Interviewer: What is the target, and where is its site?

Designer: It is a MarR family transcriptional regulator from Actinomycetes. The site is mostly helical, mixing hydrophobic patches with charged side chains, many of them basic. All structures and binding changes here are computed predictions, not laboratory measurements.

Interviewer: The target sequence is: MKDVVDTSALIGYRLKRAQISLRSRMDEGLRPLGLTSPQYACLELIQRRPGASSAELARAAFVTRQTMSTLLKGLVARGLVERSERACAGRAMPTGLTAEGGDLLRRASAVVREVESRMISRLSDTQVEALGEALSRCAEALSAD

The starting design, an 83-residue minibinder, is: GPTAEEKLRAVAEAPNPFTQLEILDEFLGEIDAYEAFFMQAEADGLDESNPEVRRMAEEYEQMYEIFQIAFRRFQAMPPEEEQ

The predicted pose of the binder on its target:
């Protein structure tokens, strides 16, 4: 119906095409490691935010508390995540990575960095910075009321 | 539900690249649903000794292959032949 307007020129179409391409490469690289993108994101957040509550992790990952709780239970069951017994004073029961979880995260991070590098390989440093800023501004505009 | 051949045909016969991407996005939605099932199964302590987990794993693998084949074909299309 909108063939009079070249939909392939829309920023939204280009974004969707890039996102699907990114998802395809991420899945290709992460599946041999036994990880989905949400699982990778969770492991990465736990490492980056030591002591974070499940509520804080859910917000950072843009998922519900229930989804994060289910995700964490599965990662604990797989031996990748545990409650830290050496919690800092005043921070009871923080979530942490096991040694196996840390090793898996290192391998997964290498995959993610390779996919990212491939995605931006045709862009200058200036273009990468501008793209990141533009995407952030677009996301803000769609979230604000 | 649709067979693998029917899903691949739906993408190939879509009237333009925008519609092809929408169908591919729907396939990713199906993959997301399988992954959500496995996330819950892991949380519940279930593994492939459970027959439904095995069945869902087979369907998930098939859906993943369908998506990858369809998307690679979409990426291989010359821009001048799209409509």
């Amino acid at each position: 119906m909108k063939d009079v307007v070249d939909t392939s020129a829309l920023i939204g179409y280009r974004l969707k095409r890039a996102q699907i391409s990114l998802r395809s490469r991420m899945d290709e690289g992460l599946r041999p490691l036994g990880l989905t993108s949400p699982q990778y994101a969770c492991l990465e957040l736990i490492q980056r935010r030591p002591g974070a509550s499940s509520a804080e992790l859910a917000r950072a990952a843009f998922v519900t508390r229930q989804t994060m709780s289910t995700l964490l239970k599965g990662l604990v069951a797989r031996g990748l995540v545990e409650r830290s017994e050496r919690a800092c004073a005043g921070r009871a029961m923080p979530t942490g990575l096991t040694a196996e979880g840390g090793d898996l995260l290192r391998r997964a991070s290498a995959v993610v960095r390779e996919v990212e590098s491939r995605m931006i390989s045709r862009l200058s440093d200036t273009q990468v910075e501008a793209l990141g800023e533009a995407l952030s501004r677009c996301a803000e505009a769609l979230s604000a009321d | 539900g649709p067979t693998a051949e029917e899903k691949l045909r739906a993408v190939a016969e879509a009237p333009n690249p925008f519609t092809q991407l929408e169908i591919l996005d729907e396939f990713l939605g199906e993959i997301d649903a399988y992954e959500a099932f496995f996330m819950q199964a892991e949380a519940d302590g279930l593994d492939e000794s459970n027959p439904e987990v095995r069945r869902m794993a087979e369907e998930y693998e098939q859906m993943y292959e369908i998506f990858q084949i369809a998307f690679r074909r979409f990426q291989a299309m010359p821009p001048e032949e799209e409509q």

The first step changes binder Phe18 to Glu in helix 2 and Phe71 to Tyr in helix 3. What happens?

Designer: The pair is predicted to be very harmful, leaving no reliable pose. Phe18 originally rests on target Tyr13, and Phe71 on target Ile20, Ser21 and Ser24. Added polarity may spoil either patch.

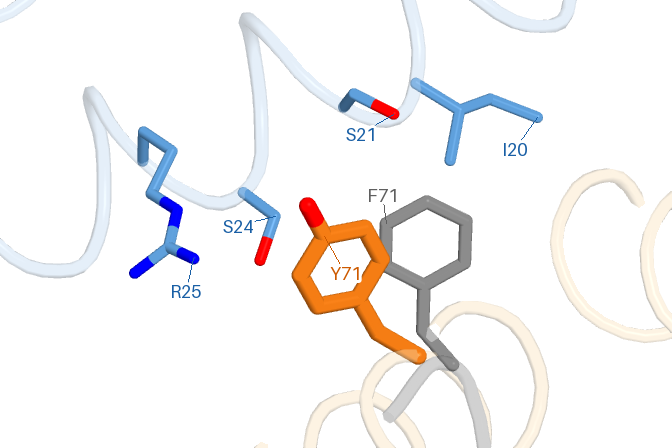
Phe71 to Tyr near target Ile20, Ser21 and Ser24, with the old side chain gray, the new orange and target residues blue. Throughout, dashed lines are the polar contacts of just the one model drawn; only those that persist from model to model count as bonds in the text.

Interviewer: What about Ile31 to Gln and Glu42 to Ser, in helix 2?

Designer: A much weaker binder is expected, with no dependable placement. Ile31 only grazes target Arg23, whereas Glu42 hydrogen-bonds to target Gln39 and pairs with Arg78. Losing that salt bridge is one plausible cause.

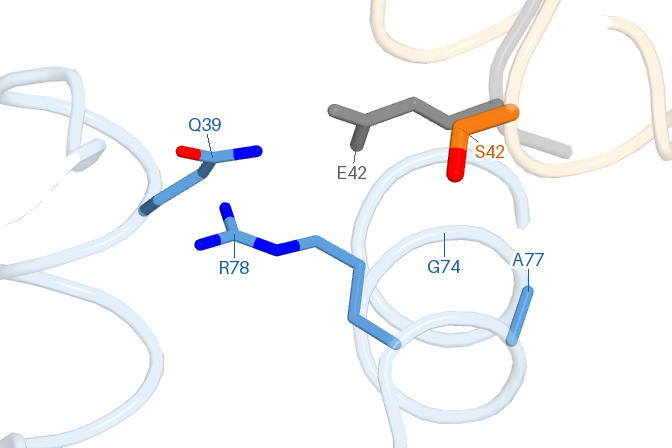
Glu42 to Ser near target Gln39 and Arg78.

Interviewer: And Phe18 to Tyr with Met39 to Asp, in the same helix?

Designer: This is predicted to be helpful, and becomes the working design. Tyr18 keeps target Tyr13 and adds Thr7. Where Met39 lay against target Thr70 and Leu71, Asp39 accepts a hydrogen bond from target Gln39. Binder Gln40 also gains one to target Thr70. Either mutation could be responsible.

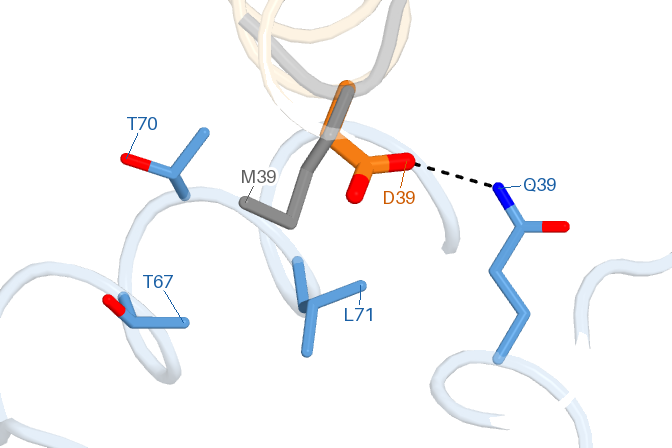
Met39 to Asp near target Gln39, Thr70 and Leu71.

Interviewer: How do Leu28 to Trp, in helix 2, and Glu81 to Met, in a loop, fare?

Designer: They are predicted to be very harmful, and the pose becomes uncertain. Removing Glu81 should ease repulsion from target Asp6, so I suspect tryptophan overfills Leu28's place against target Ile20 and Arg23.

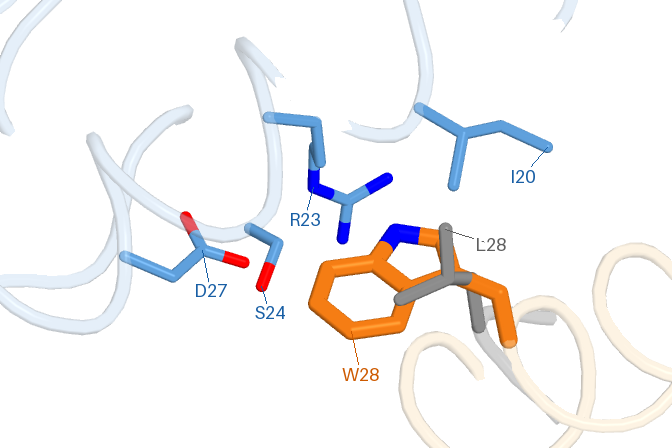
Leu28 to Trp near target Ile20 and Arg23.

Interviewer: What comes of Tyr18 to Phe with Leu28 to His?

Designer: That variant is expected to be a weaker binder. His28 retains leucine's partners, but Phe18 touches target Thr7 without Tyr13. Binder Phe67 also leaves target Ile20, and binder Gln68 loses its hydrogen bond to target Ser24.

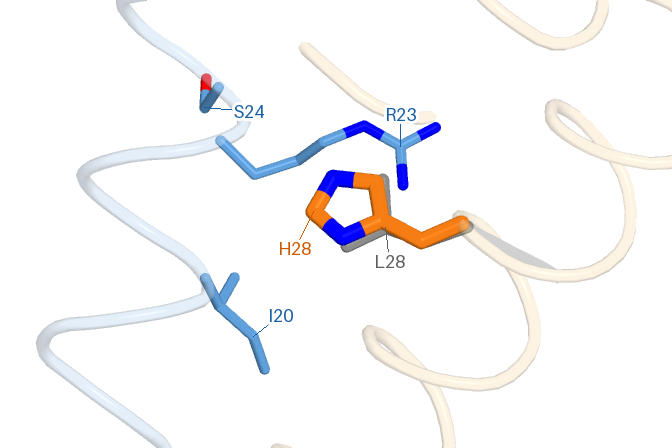
Leu28 to His near target Ile20, Arg23 and Ser24.

Interviewer: And Glu61 to Asp with Phe67 to Lys, in helix 3?

Designer: These mutations are predicted to be very harmful. Asp61 preserves the salt bridge to target Arg31. Lys67 gains one to target Asp27 but gives up the ring's packing against Ile20 and Ser24, apparently a poor exchange.

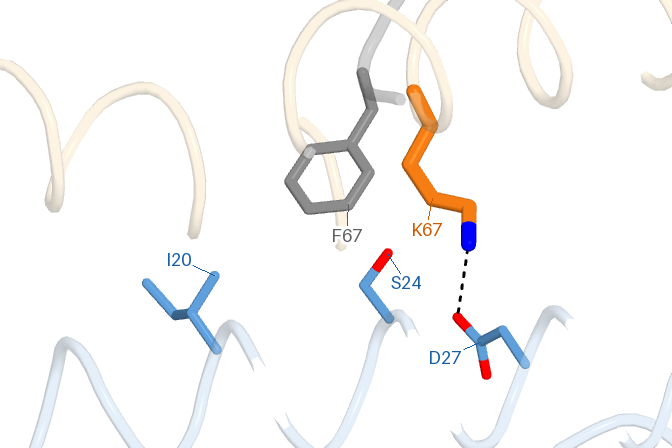
Phe67 to Lys near target Ile20, Ser24 and Asp27.

Interviewer: What about Leu28 to His with Ala36 to Leu, in helix 2?

Designer: A stronger binder is expected, and it becomes the working design. His28 keeps target Ile20 and Arg23. Ala36 had no steady partner, while the longer Leu36 reaches target Thr67 and Thr70. That packing may outweigh the polar links lost to target Ser24 and Glu28, though neither mutation is tested alone.

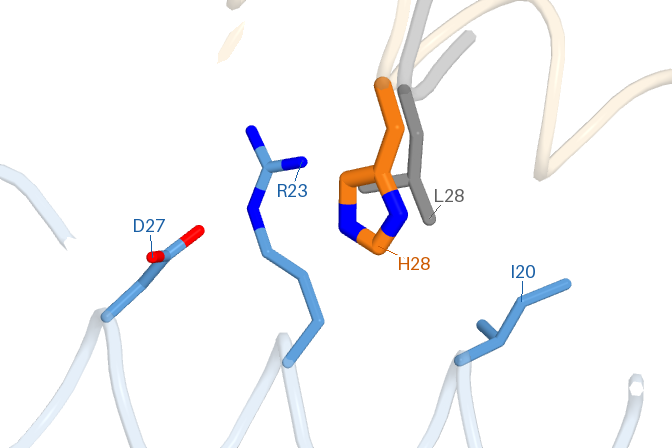
Leu28 to His near target Ile20, Arg23 and Asp27.

Interviewer: Then His28 to Gln with Glu61 to Arg?

Designer: The step is predicted to be harmful. Gln28 holds target Arg23 but loses Ile20. Reversing the charge at binder position 61 removes the salt bridge to target Arg31, so both mutations may cost something.

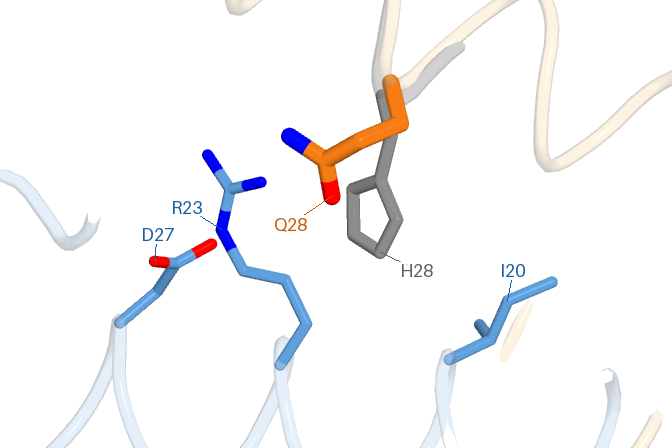
His28 to Gln near target Ile20 and Arg23.

Interviewer: How about Tyr64 to Phe with Phe67 to Lys, in helix 3?

Designer: This is expected to be a much weaker binder. Phe64 keeps target Arg31 and adds Asp27. Lys67 again trades packing for a salt bridge, and binder Phe71 loses target Ile20. Both lysine variants suggest this patch needs hydrophobic cover.

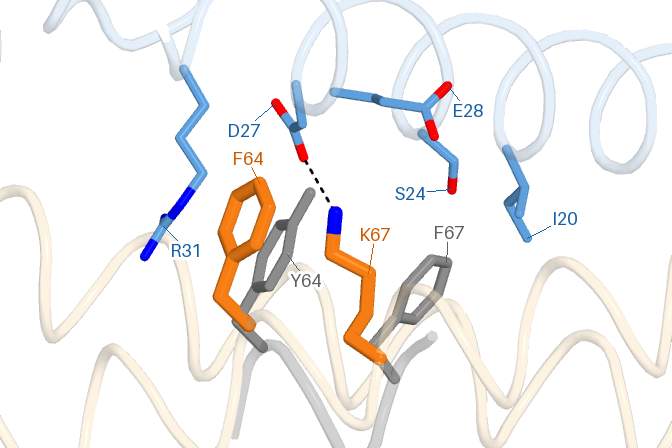
Tyr64 to Phe and Phe67 to Lys near target Ile20, Asp27 and Arg31.

Interviewer: And Leu21 to Tyr with Asp32 to Glu, in helix 2?

Designer: Together they are predicted to be very harmful, and no trustworthy pose emerges. Leu21 nestles among target Tyr13, Arg17 and Ile20, while Asp32 pairs with target Arg23. Larger side chains could upset either fit.

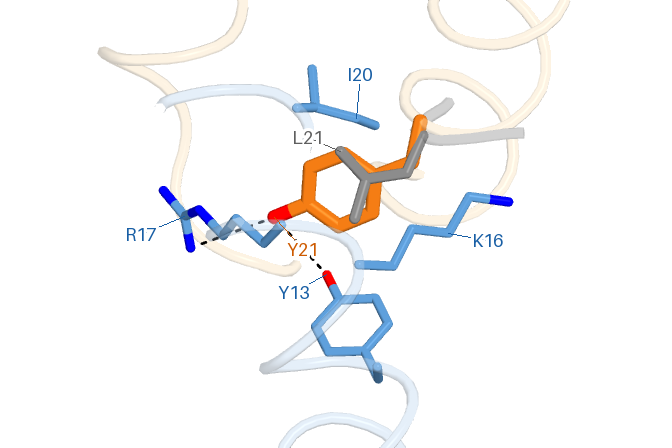
Leu21 to Tyr near target Tyr13, Arg17 and Ile20.

Interviewer: What follows from Asp39 to Ile with Phe71 to Trp?

Designer: A far weaker binder is expected. Ile39 touches target Gln39 but cannot keep the hydrogen bond, and loses target Leu71. Trp71 loses target Ser24, and binder Glu42 leaves target Gly74 and Arg78. The added bulk may shift the binder.

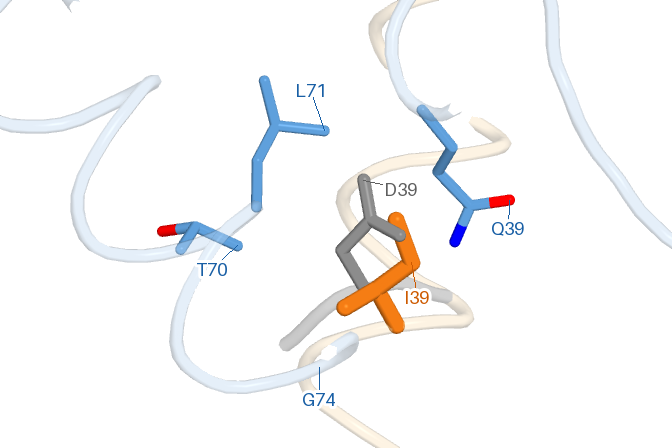
Asp39 to Ile near target Gln39, Thr70 and Leu71.

Interviewer: And His28 to Glu with Glu42 to Tyr?

Designer: That combination is predicted to be harmful. Glu28 keeps its packing and adds salt bridges to target Lys16 and Arg23, plus a hydrogen bond to Gln19. However, Tyr42 loses target Gly74, and binder Phe71 loses target Ile20. Removing the acid beside target Arg78 may also offset the gains.

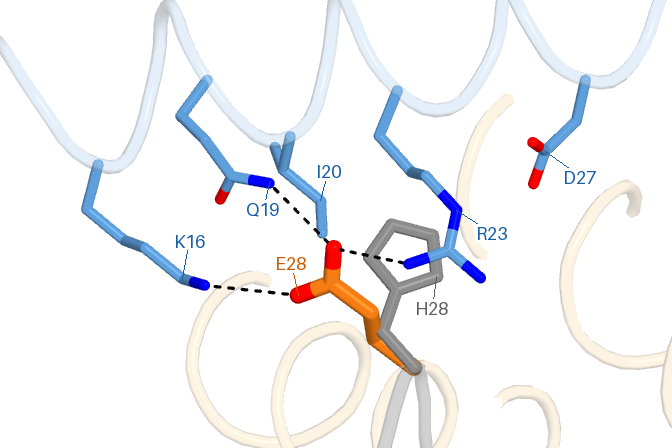
His28 to Glu near target Lys16, Gln19 and Arg23.

Interviewer: What about Tyr18 to Phe with Tyr64 to Arg?

Designer: They are predicted to be harmless but bring no gain, so the working design stays. Phe18 keeps target Tyr13 while losing Thr7, suggesting the hydroxyl is dispensable here. Arg64 still lies against target Arg31 despite their like charges.

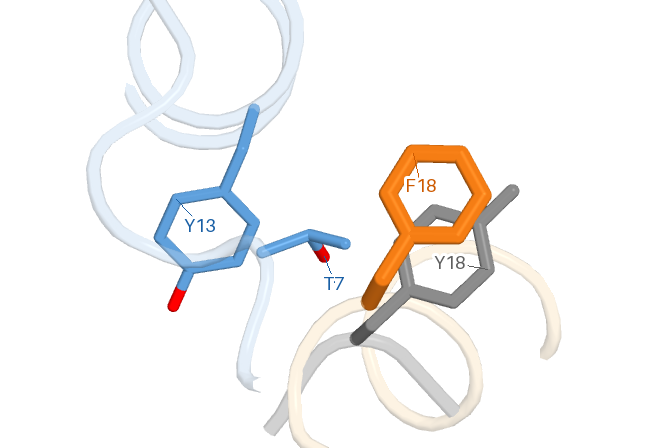
Tyr18 to Phe near target Thr7 and Tyr13.

Interviewer: How do Leu21 to Lys and Glu42 to Lys fare?

Designer: The result is expected to be a much weaker binder, without a settled pose. Leu21 adjoins target Arg17 and Glu42 adjoins target Arg78, so both lysines probably meet repulsion.

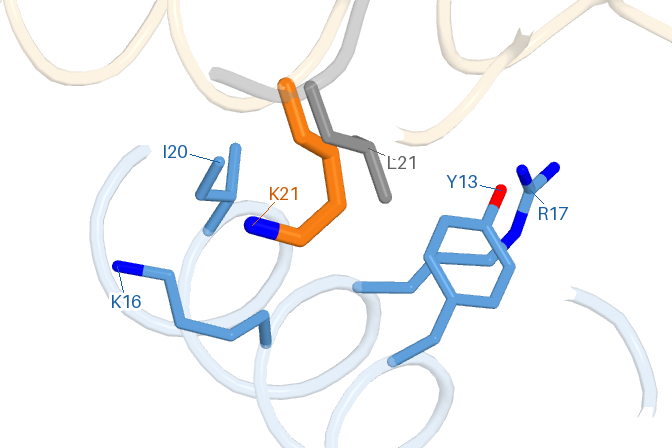
Leu21 to Lys near target Lys16, Arg17 and Ile20.

Interviewer: And Tyr18 to Gln with Leu36 to Lys?

Designer: This step is predicted to be very harmful, leaving the placement unclear. It removes the ring against target Thr7 and Tyr13 and puts a charge where leucine meets target Thr67 and Thr70. Either could disrupt packing.

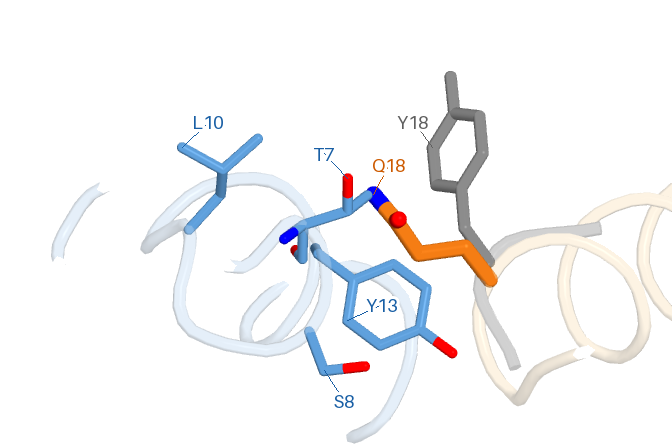
Tyr18 to Gln, laid onto the earlier design's pose, near target Thr7 and Tyr13.

Interviewer: What about His28 to Gln with, in helix 3, Met56 to Ala?

Designer: A weaker binder is expected. Position 56 has no steady target contact either way. Gln28 again loses target Ile20, and binder Phe67 again loses target Ser24. The repetition points toward glutamine, although Ala56 could affect the binder's fold.

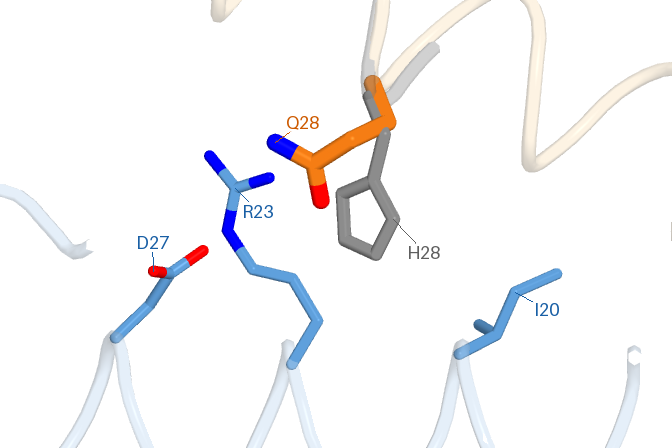
His28 to Gln near target Ile20, Arg23 and Asp27.

Interviewer: And Leu21 to Phe with the loop mutation Glu80 to Asn?

Designer: The pair is predicted to be very harmful. Phe21 keeps leucine's partners and adds target Lys16, while Asn80 retains the hydrogen bond to target Ser8 without repelling Asp6. These contacts don't explain the drop, though binder Phe67 leaving target Ile20 hints at crowding.

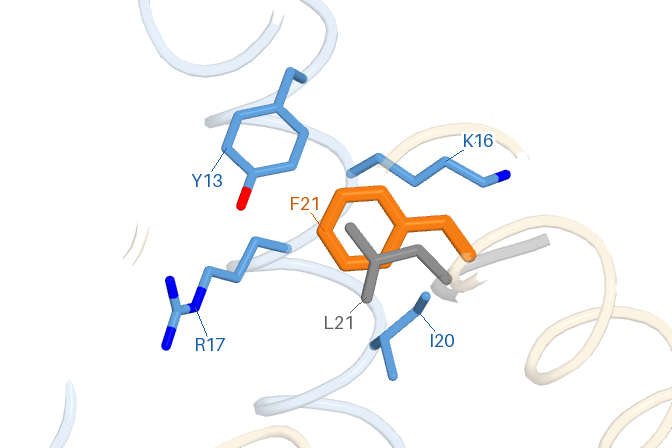
Leu21 to Phe near target Tyr13, Lys16, Arg17 and Ile20.

Interviewer: Which design is best overall?

Designer: The one from step seven, carrying Phe18 to Tyr, Leu28 to His, Ala36 to Leu and Met39 to Asp. It is expected to be a much stronger binder than the start, with a confidently modelled interface.

Its sequence is: GPTAEEKLRAVAEAPNPYTQLEILDEFHGEIDAYELFFDQAEADGLDESNPEVRRMAEEYEQMYEIFQIAFRRFQAMPPEEEQ

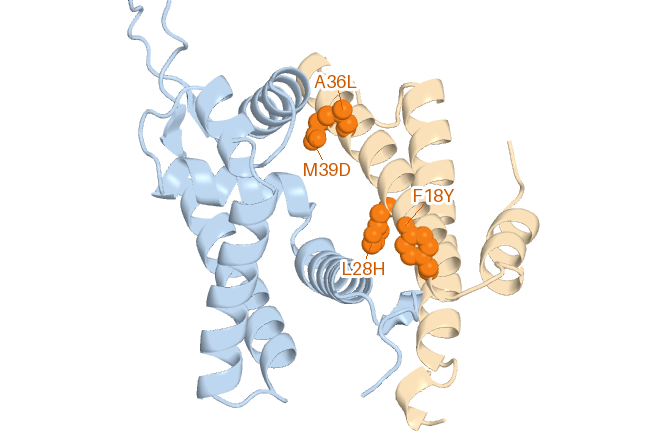
The final complex, target pale blue and binder pale orange, with side chains that differ from the start as orange spheres.

Interviewer: What does this target want from a binder?

Designer: The predictions favor packing around target Ile20 from binder Leu21, His28, Phe67 and Phe71, an aromatic ring at position 18 against target Tyr13, and Leu36 against target Thr67 and Thr70. They also favor Asp39 hydrogen-bonding to target Gln39, and acids facing basic residues: binder Asp25, Asp32, Glu42 and Glu61 meet target Lys16, Arg23, Arg78 and Arg31, respectively.

Because the mutations come in pairs, individual preferences are inferences. The predictions argue against rings or lysine at binder position 21, tryptophan or glutamine at 28, replacing Phe71, and positive charge at 36, 42 or 61. They also discourage giving up hydrophobic packing for a salt bridge, as lysine does at 67.